Target, a rhodanese-like domain-containing protein from Sphingomonas sp. (possibly a single domain of it): MPKPLLSLTPEAVEARLRQGHALLIDIREDDEFARRHIAGSVSCPLSRFSAAALPERPGIDVVFLCRSGMRTATNAARLAEPVAGQGYVLEGGLD

Starting binder, an antibody Fv: VH: QVQLVESGGGSVQPGRSLRLSCEASGFTFSSSLMHWVRQPPGKGLEWVSSILGDDDNIAYADSVKGRFTISRDNARNSLYLQMNSLRLEDTAFYYCAKAGTRGGVIYQIPQYWGQGTLVTVSS VL: QSVLTQPPSASGTPGQRVTISCSGSSSNIGENGAYWYQQLPGTAPKLLIYRNNKRPSGVPDRFSGSRSGTSASLAISGLRSEDEADYYCAARDDSSDLGVVFGTGTKVTVL

Predicted starting complex, target first:
């Protein structure tokens, strides 16, 4: 059964980041990331997405983002599979 | 086309048990976030319990912890609430609800609701 | 043990604007936004507003929502007799990935 991702608002993500309890994973491609990205986010483009890029630390929530939320919505099962426990998506993406 | 139909309500004495069922159709049930929400007659809504996926992620309201058990049968597209040690204050309409989605992403808040089933606890 | 506080009632005459407040906290409305349900007598709740100010398809634009800090507001413009119902705000709470907190409810009466 494919694991779903849960949506988090930007405010909820910010709160978890302030507490050191979350990591943002930006699945946009390299040229998109280079032009503009959230400081502290980790680039892991969808074209080469792998489990090796994800943290194995308890208490750290993995939060995926793309530009608008569409790529995360359509690829949720693939993104969620390597996440230990519940994975998340930044609602609305970078926009 | 999301349809949710609750059943299993009835009248029981305090300390007894009831099991509620919710038959679901029109969506992929196995990956859904499902809720039980109750409403005492003439009063407000109260979240009771939720389950996400294949029973990996469950939460309960403090008022029902240890007495109520949420479960699902994905082969039958059915959600259940086992209510043990029932009390007068458990008297309510019980709604089955489904969270909204966009693709494989779940937006926690209930979007689709069943008609409700009445549970009356009285001596 | 989070509770969203609403006035118990509100009223207006046809055509008027009625507003309903919803008071929460940073861990619910502040960080997660507010949702609103309409419940007509004898029916299940219907989602009216999601994520503070957005309307699902089929909800008239005379219903609008807003959020300021940890509080939210629902406005009904051009009040009609069919708007007579109970209204509940709701939010997710950061203390639970799955849980929902509801408001105390407001009965809107059309005079």
């Amino acid at each position: 059964m494919p694991k779903p991702l849960l949506s988090l608002t930007p405010e909820a993500v910010e709160a978890r980041l302030r507490q050191g309890h979350a990591l943002l994973i930006d699945i946009r491609e390299d040229d998109e990331f280079a032009r503009r990205h959230i400081a502290g986010s980790v680039s892991c483009p969808l074209s080469r997405f792998s489990a090796a890029a994800l943290p194995e630390r308890p208490g750290i929530d993995v939060v995926f983002l793309c530009r608008s939320g569409m790529r995360t919505a359509t690829n949720a099962a693939r993104l969620a599979e390597p996440v230990a426990g519940q994975g998340y998506v930044l609602e609305g993406g970078l926009d | 086309q999301v349809q949710l139909v609750e059943s299993g309500g009835g009248s029981v004495q305090p300390g007894r048990s009831l099991r509620l069922s919710c038959e679901a159709s029109g969506f992929t049930f196995s990956s859904s976030l499902m809720h039980w929400v109750r409403q005492p007659p003439g009063k407000g809504l109260e979240w009771v319990s939720s389950i996400l996926g294949d029973d990996d992620n469950i939460a309960y309201a403090d008022s029902v912890k240890g007495r109520f058990t949420i479960s699902r049968d994905n082969a039958r597209n059915s959600l259940y609430l086992q209510m043990n040690s029932l009390r007068l204050e458990d008297t309510a309409f019980y709604y089955c609800a489904k969270a909204g989605t966009r693709g494989g992403v779940i937006y926690q808040i209930p979007q689709y609701w069943g008609q409700g089933t009445l549970v009356t606890v009285s001596s | 043990q989070s509770v969203l506080t609403q006035p118990p009632s509100a009223s207006g005459t046809p055509g008027q604007r009625v507003t309903i407040s919803c008071s929460g906290s940073s861990s619910n409305i502040g960080e997660n936004g507010a949702y609103w349900y309409q419940q007509l007598p004898g029916t299940a709740p219907k989602l009216l507003i999601y994520r503070n100010n957005k309307r699902p398809s089929g909800v008239p634009d005379r219903f609008s929502g807003s959020r300021s800090g940890t509080s939210a507001s629902l406005a009904i413009s051009g009040l009609r007799s069919e708007d007579e119902a109970d209204y509940y705000c709701a939010a997710r709470d950061d203390s639970s990935d799955l849980g929902v907190v509801f408001g105390t409810g407001t009965k809107v009466t059309v005079l």

The site centred on the target's N-terminal segment, from M1 to T9, and extended to helical residues E11, R16 and A73 and to the stretch from Y88 to E91. The heavy-chain CDR-H3 hydrogen-bonded backbone to backbone with target L5, S7 and A73, while the light chain met the charged residues E11, R16 and E91. All structures and binding effects described here were computed, and none was measured.

Binder residues are marked HC (heavy chain) or LC (light chain), and unmarked residues belong to the target. Numbering is sequential along each chain. Each candidate was built on and compared with the reference, meaning the best design up to that point, initially the starting Fv.

Candidate 1 carried HC R102Y + HC Y107I, both in CDR-H3. The arginine had rested against A73, and the tyrosine against S7 and E91. Predicted affinity decreased, and the reference was kept. The complex was too uncertain for new contacts to be assigned. A rigid ring may have fitted poorly in place of the flexible arginine, or isoleucine may have covered less surface than tyrosine, but the effects could not be separated.

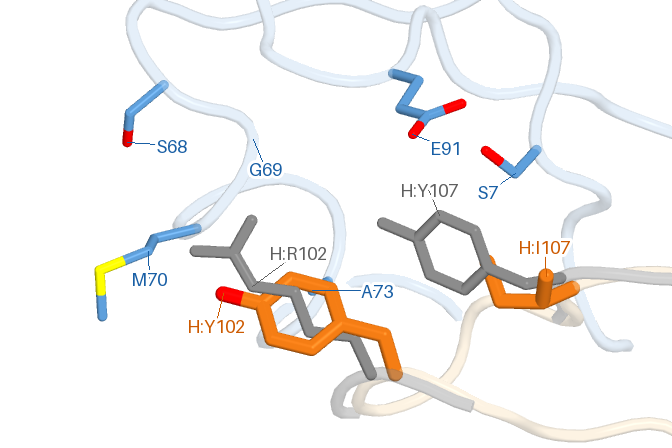
HC R102Y + HC Y107I near target S7, A73 and E91, with old side chains in gray, new ones in orange and target residues in blue. Only one of the repeated predictions is pictured each time, with dashes for its possible hydrogen bonds; the text goes by what most predictions agree on, which may be fewer bonds.

Candidate 2 combined HC V105P + LC D94Q. The CDR-H3 valine had been packed against S7, A73 and V89, whereas the CDR-L3 aspartate only grazed A12. The modelled interaction became much weaker, with no reliable binding geometry. Proline lacks an amide hydrogen and restricts the backbone, so it plausibly distorted the loop between HC G104 and HC I106, which both hydrogen-bonded to the target's main chain. A contribution from the glutamine was not excluded.

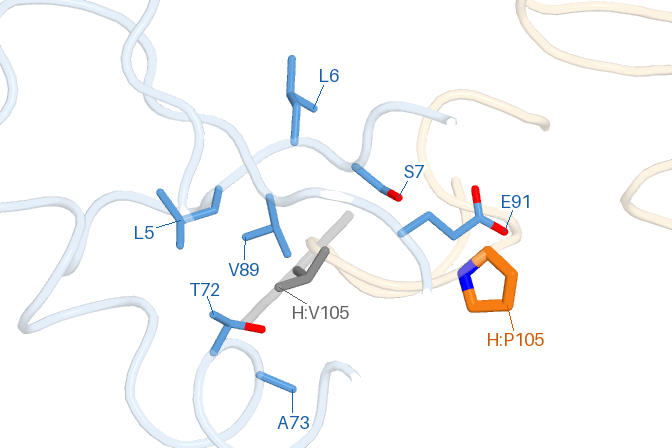
HC V105P laid onto the reference pose, near target S7, A73 and V89.

In candidate 3, HC R102Y + LC N32D replaced the arginine lying on A73 and a CDR-L1 asparagine in marginal contact with T9 and A12. Predicted affinity fell sharply, and the Fv could not be placed with confidence. This second loss with HC R102Y cast suspicion on the tyrosine, although it was again accompanied by another change. The aspartate also added negative charge in the vicinity of E11, which may have been unfavorable.

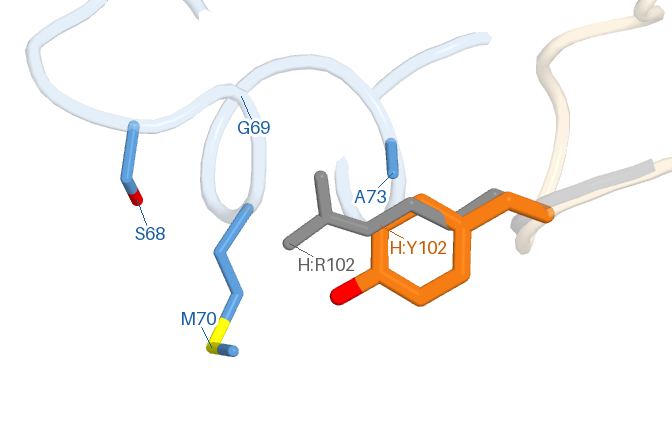
HC R102Y beside target S68, G69, M70 and A73.

Candidate 4 introduced HC V105I + LC D97G. The valine had contacted S7, A73 and V89. The CDR-L3 aspartate had formed a salt bridge with R16 and had both hydrogen-bonded to and packed against Y88. The candidate scored about level with the reference and was not carried forward. Isoleucine kept the valine's contacts and also reached L5, while glycine made no lasting contact and HC R102 lost its packing on A73. The position evidently had room for a slightly larger branched hydrophobe. The added packing may have offset the lost polar contacts, or both effects may have been small.

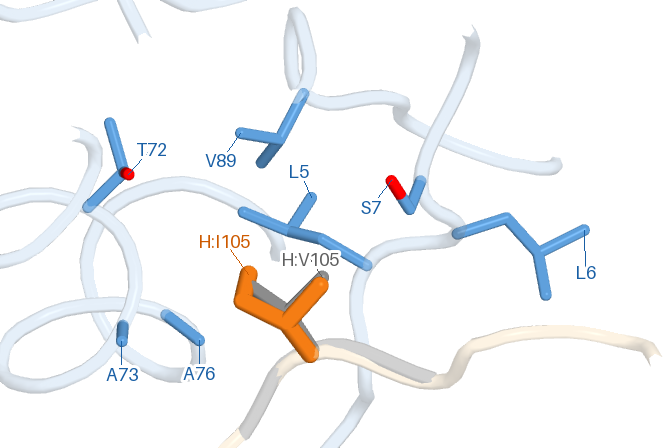
HC V105I among target L5, S7, A73 and V89.

Candidate 5 had the single substitution HC L52F, at a CDR-H2 leucine that lay against P4 and L6. Predicted affinity decreased steeply, and no dependable pose was obtained. With nothing else changed, the loss could be assigned to phenylalanine. Both side chains are hydrophobic, so the likely problem was the size and flat shape of the ring next to the target's N-terminal segment.

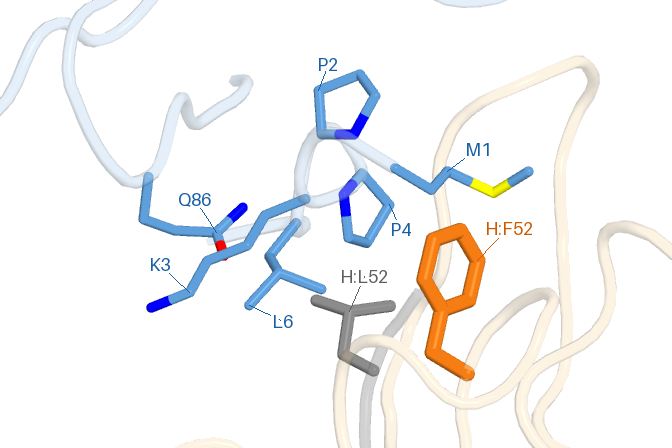
HC L52F near target P4, L6 and Q86.

Candidate 6 paired HC I106F + LC R51S. The isoleucine had packed against P4 and L6 while its backbone hydrogen-bonded to L5 and S7. The CDR-L2 arginine had lain against T9 and E91 and formed salt bridges with E11 and E91. This candidate scored far below the reference, and its contacts could not be established. The ring may have crowded the backbone pairing, and serine could not supply the arginine's reach or charge. Either might have accounted for the result.

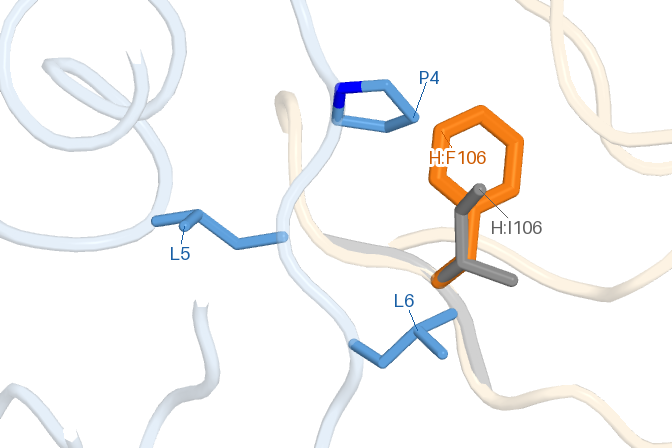
HC I106F alongside target P4, L5 and L6.

Candidate 7 contained HC V105K + LC R92K. The valine had sat among S7, A73 and V89, and the CDR-L3 arginine had donated a hydrogen bond to the S7 backbone while lying close to the like-charged R16. The modelled interaction was much weaker, and the binding mode was unresolved. Lysine at HC 105 probably put a charge into a largely nonpolar patch. Lysine at LC 92 retained the positive charge but may not have reproduced the hydrogen bond.

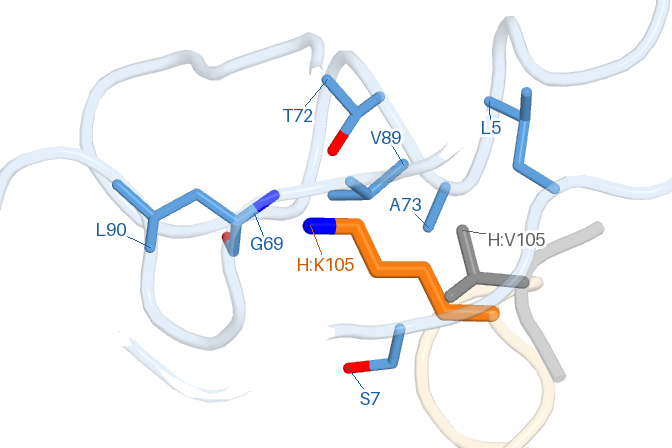
HC V105K laid onto the reference pose, near target S7, A73 and V89.

In candidate 8, HC Y107F + LC G30L altered the tyrosine covering S7 and E91 and a CDR-L1 glycine that brushed E11. Predicted affinity was essentially unchanged, and the reference stood. Phenylalanine made the same contacts as tyrosine, suggesting that the hydroxyl was dispensable. Leucine still only skimmed E11, and the salt bridge from framework residue LC R67 to E11 disappeared without an evident net cost.

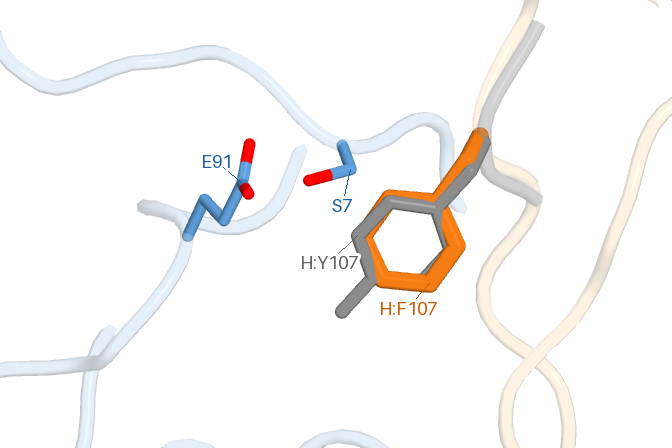
HC Y107F next to target S7 and E91.

Candidate 9 carried HC V105T + LC R51S, replacing the valine on S7, A73 and V89 and the arginine that bridged to E11 and E91. Predicted affinity fell, and the model gave no trustworthy placement. Threonine preserved the valine's shape but brought a hydroxyl into a hydrophobic contact. Both candidates with LC R51S had now lost ground, consistent with a need for positive charge opposite the glutamates, though neither tested it alone.

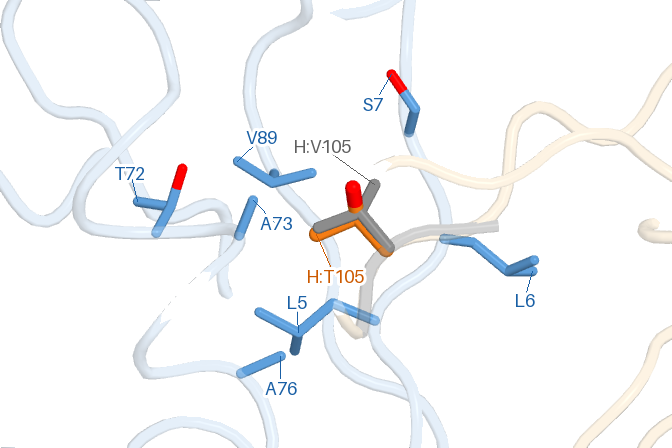
HC V105T among target L5, S7, A73 and V89.

Candidate 10 combined HC S30K + HC L52F. The CDR-H1 serine had touched M1, and the leucine had touched P4 and L6. There was a large decrease in predicted affinity, with the pose again uncertain. HC L52F had produced a large loss by itself, so it was a sufficient explanation. The lysine did not rescue it, and little else could be inferred about HC 30.

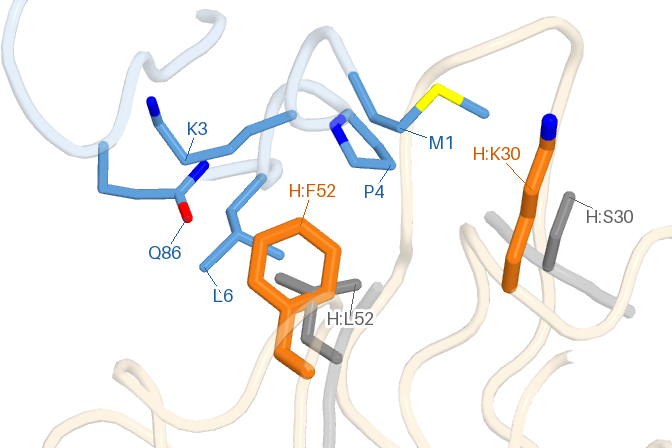
HC S30K + HC L52F near target M1, P4 and L6.

Candidate 11 made one change, HC I106V, at the residue that packed against P4 and L6 and paired through its backbone with L5 and S7. Predicted affinity increased, and this candidate became the reference. Valine kept the backbone hydrogen bonds but no longer showed the side-chain packing, so added contacts did not explain the gain. A smaller β-branched residue, still well suited to an extended backbone, may have let the loop settle more easily against the target. That reading also fitted the loss in the candidate containing HC I106F.

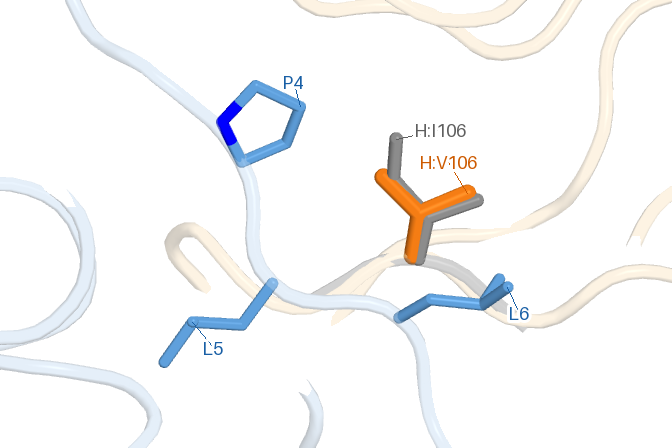
HC I106V alongside target P4, L5 and L6.

Candidate 12 added HC S31T + HC A99S to the new reference. The CDR-H1 serine had made only glancing contact with P2 and P4, and the CDR-H3 alanine had no consistent contact with the target. The modelled interaction got stronger, and both substitutions were carried forward. Threonine now packed against P2, plausibly through its extra methyl group, while HC S99 remained out of contact. The new packing offered a possible explanation, but an indirect effect of HC S99 on the loop could not be ruled out.

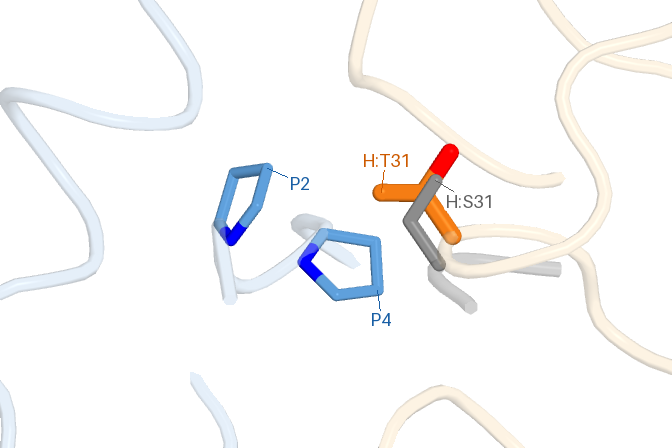
HC S31T near target P2 and P4.

Candidate 13 introduced HC R102V + LC G30H. In the current reference, the arginine lay on A73 and also hydrogen-bonded to the S68 backbone, while the glycine was at the fringe of E11. Predicted affinity stayed about the same, and neither substitution was adopted. Valine scarcely reached A73, histidine scarcely reached E11, and LC R51 gained packing against T9. The arginine therefore appeared replaceable. If HC R102Y had contributed to the earlier losses, the ring's bulk was a likelier cause than removal of the charge.

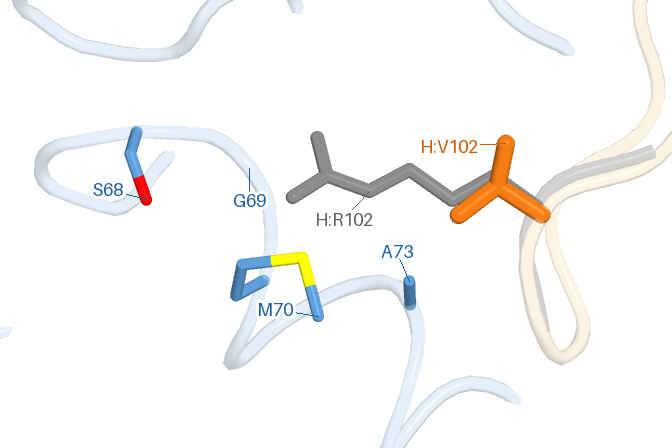
HC R102V beside target S68, G69, M70 and A73.

Candidate 14 comprised HC T101S + LC D94S, in CDR-H3 and CDR-L3 respectively. Neither original residue had a persistent target contact in the reference. Predicted affinity rose, making this the new reference. Neither serine engaged the target, although LC R51 shifted its packing from E91 to T9. The contacts did not explain the gain, and it could not be credited to either substitution. A subtle change in loop conformation was one possibility.

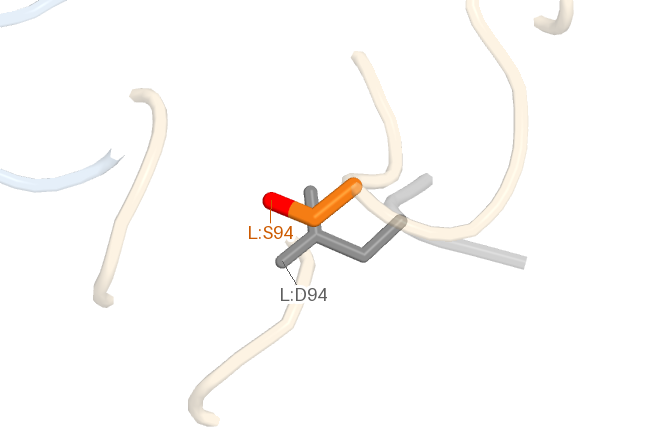
LC D94S, with no target residue close enough to be drawn.

Candidate 15 tested HC S30R, at a serine that by then only grazed M1. It scored on a par with the reference, which was retained. Arginine packed against M1, and LC R51 regained its packing on E91. Extra contact with a probably mobile chain terminus seemed to be worth little.

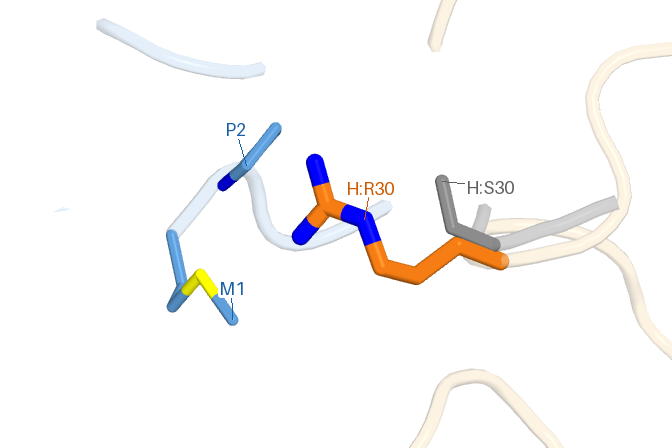
HC S30R near target M1 and P2.

The best design overall was candidate 14, carrying HC S31T + HC A99S + HC T101S + HC I106V + LC D94S. Its predicted affinity was far above that of the starting Fv, and its interface was modelled with moderate confidence.

Final binder: VH: QVQLVESGGGSVQPGRSLRLSCEASGFTFSTSLMHWVRQPPGKGLEWVSSILGDDDNIAYADSVKGRFTISRDNARNSLYLQMNSLRLEDTAFYYCAKSGSRGGVVYQIPQYWGQGTLVTVSS VL: QSVLTQPPSASGTPGQRVTISCSGSSSNIGENGAYWYQQLPGTAPKLLIYRNNKRPSGVPDRFSGSRSGTSASLAISGLRSEDEADYYCAARDSSSDLGVVFGTGTKVTVL

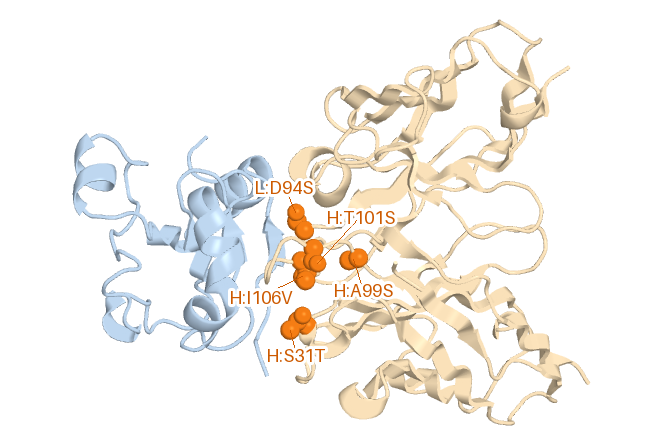
The final complex, with the target in pale blue, the binder in pale orange and side chains that differ from the start as orange spheres.

Taken together, the predictions favored a CDR-H3 whose backbone, at HC G104 and HC V106, hydrogen-bonded to L5, S7 and A73, supported by compact hydrophobic side chains. Valine was preferred over isoleucine at HC 106, and in the final model it did pack against L6. Valine or isoleucine suited HC 105, facing S7, A73 and V89. Leucine suited HC 52 against P4, and either tyrosine or phenylalanine served at HC 107 over S7 and E91. Threonine at HC 31 against P2 and serines at HC 99, HC 101 and LC 94 were favored, though only as members of pairs.

Around this core, the final model kept salt bridges from LC R51 to E91 and from LC D97 to R16. The arginine appeared worth preserving, whereas the aspartate was lost without a net predicted penalty when HC V105I accompanied it. HC 30 and LC 30 accepted larger side chains without evident benefit.

The clearest substitution to avoid was phenylalanine at HC 52. On the weaker evidence of paired substitutions, the predictions also disfavored aromatic rings at HC 102 and HC 106, proline or polar and charged residues at HC 105, and serine in place of LC R51. Small, conservative changes that preserved the backbone pairing generally fared better in the models than added bulk.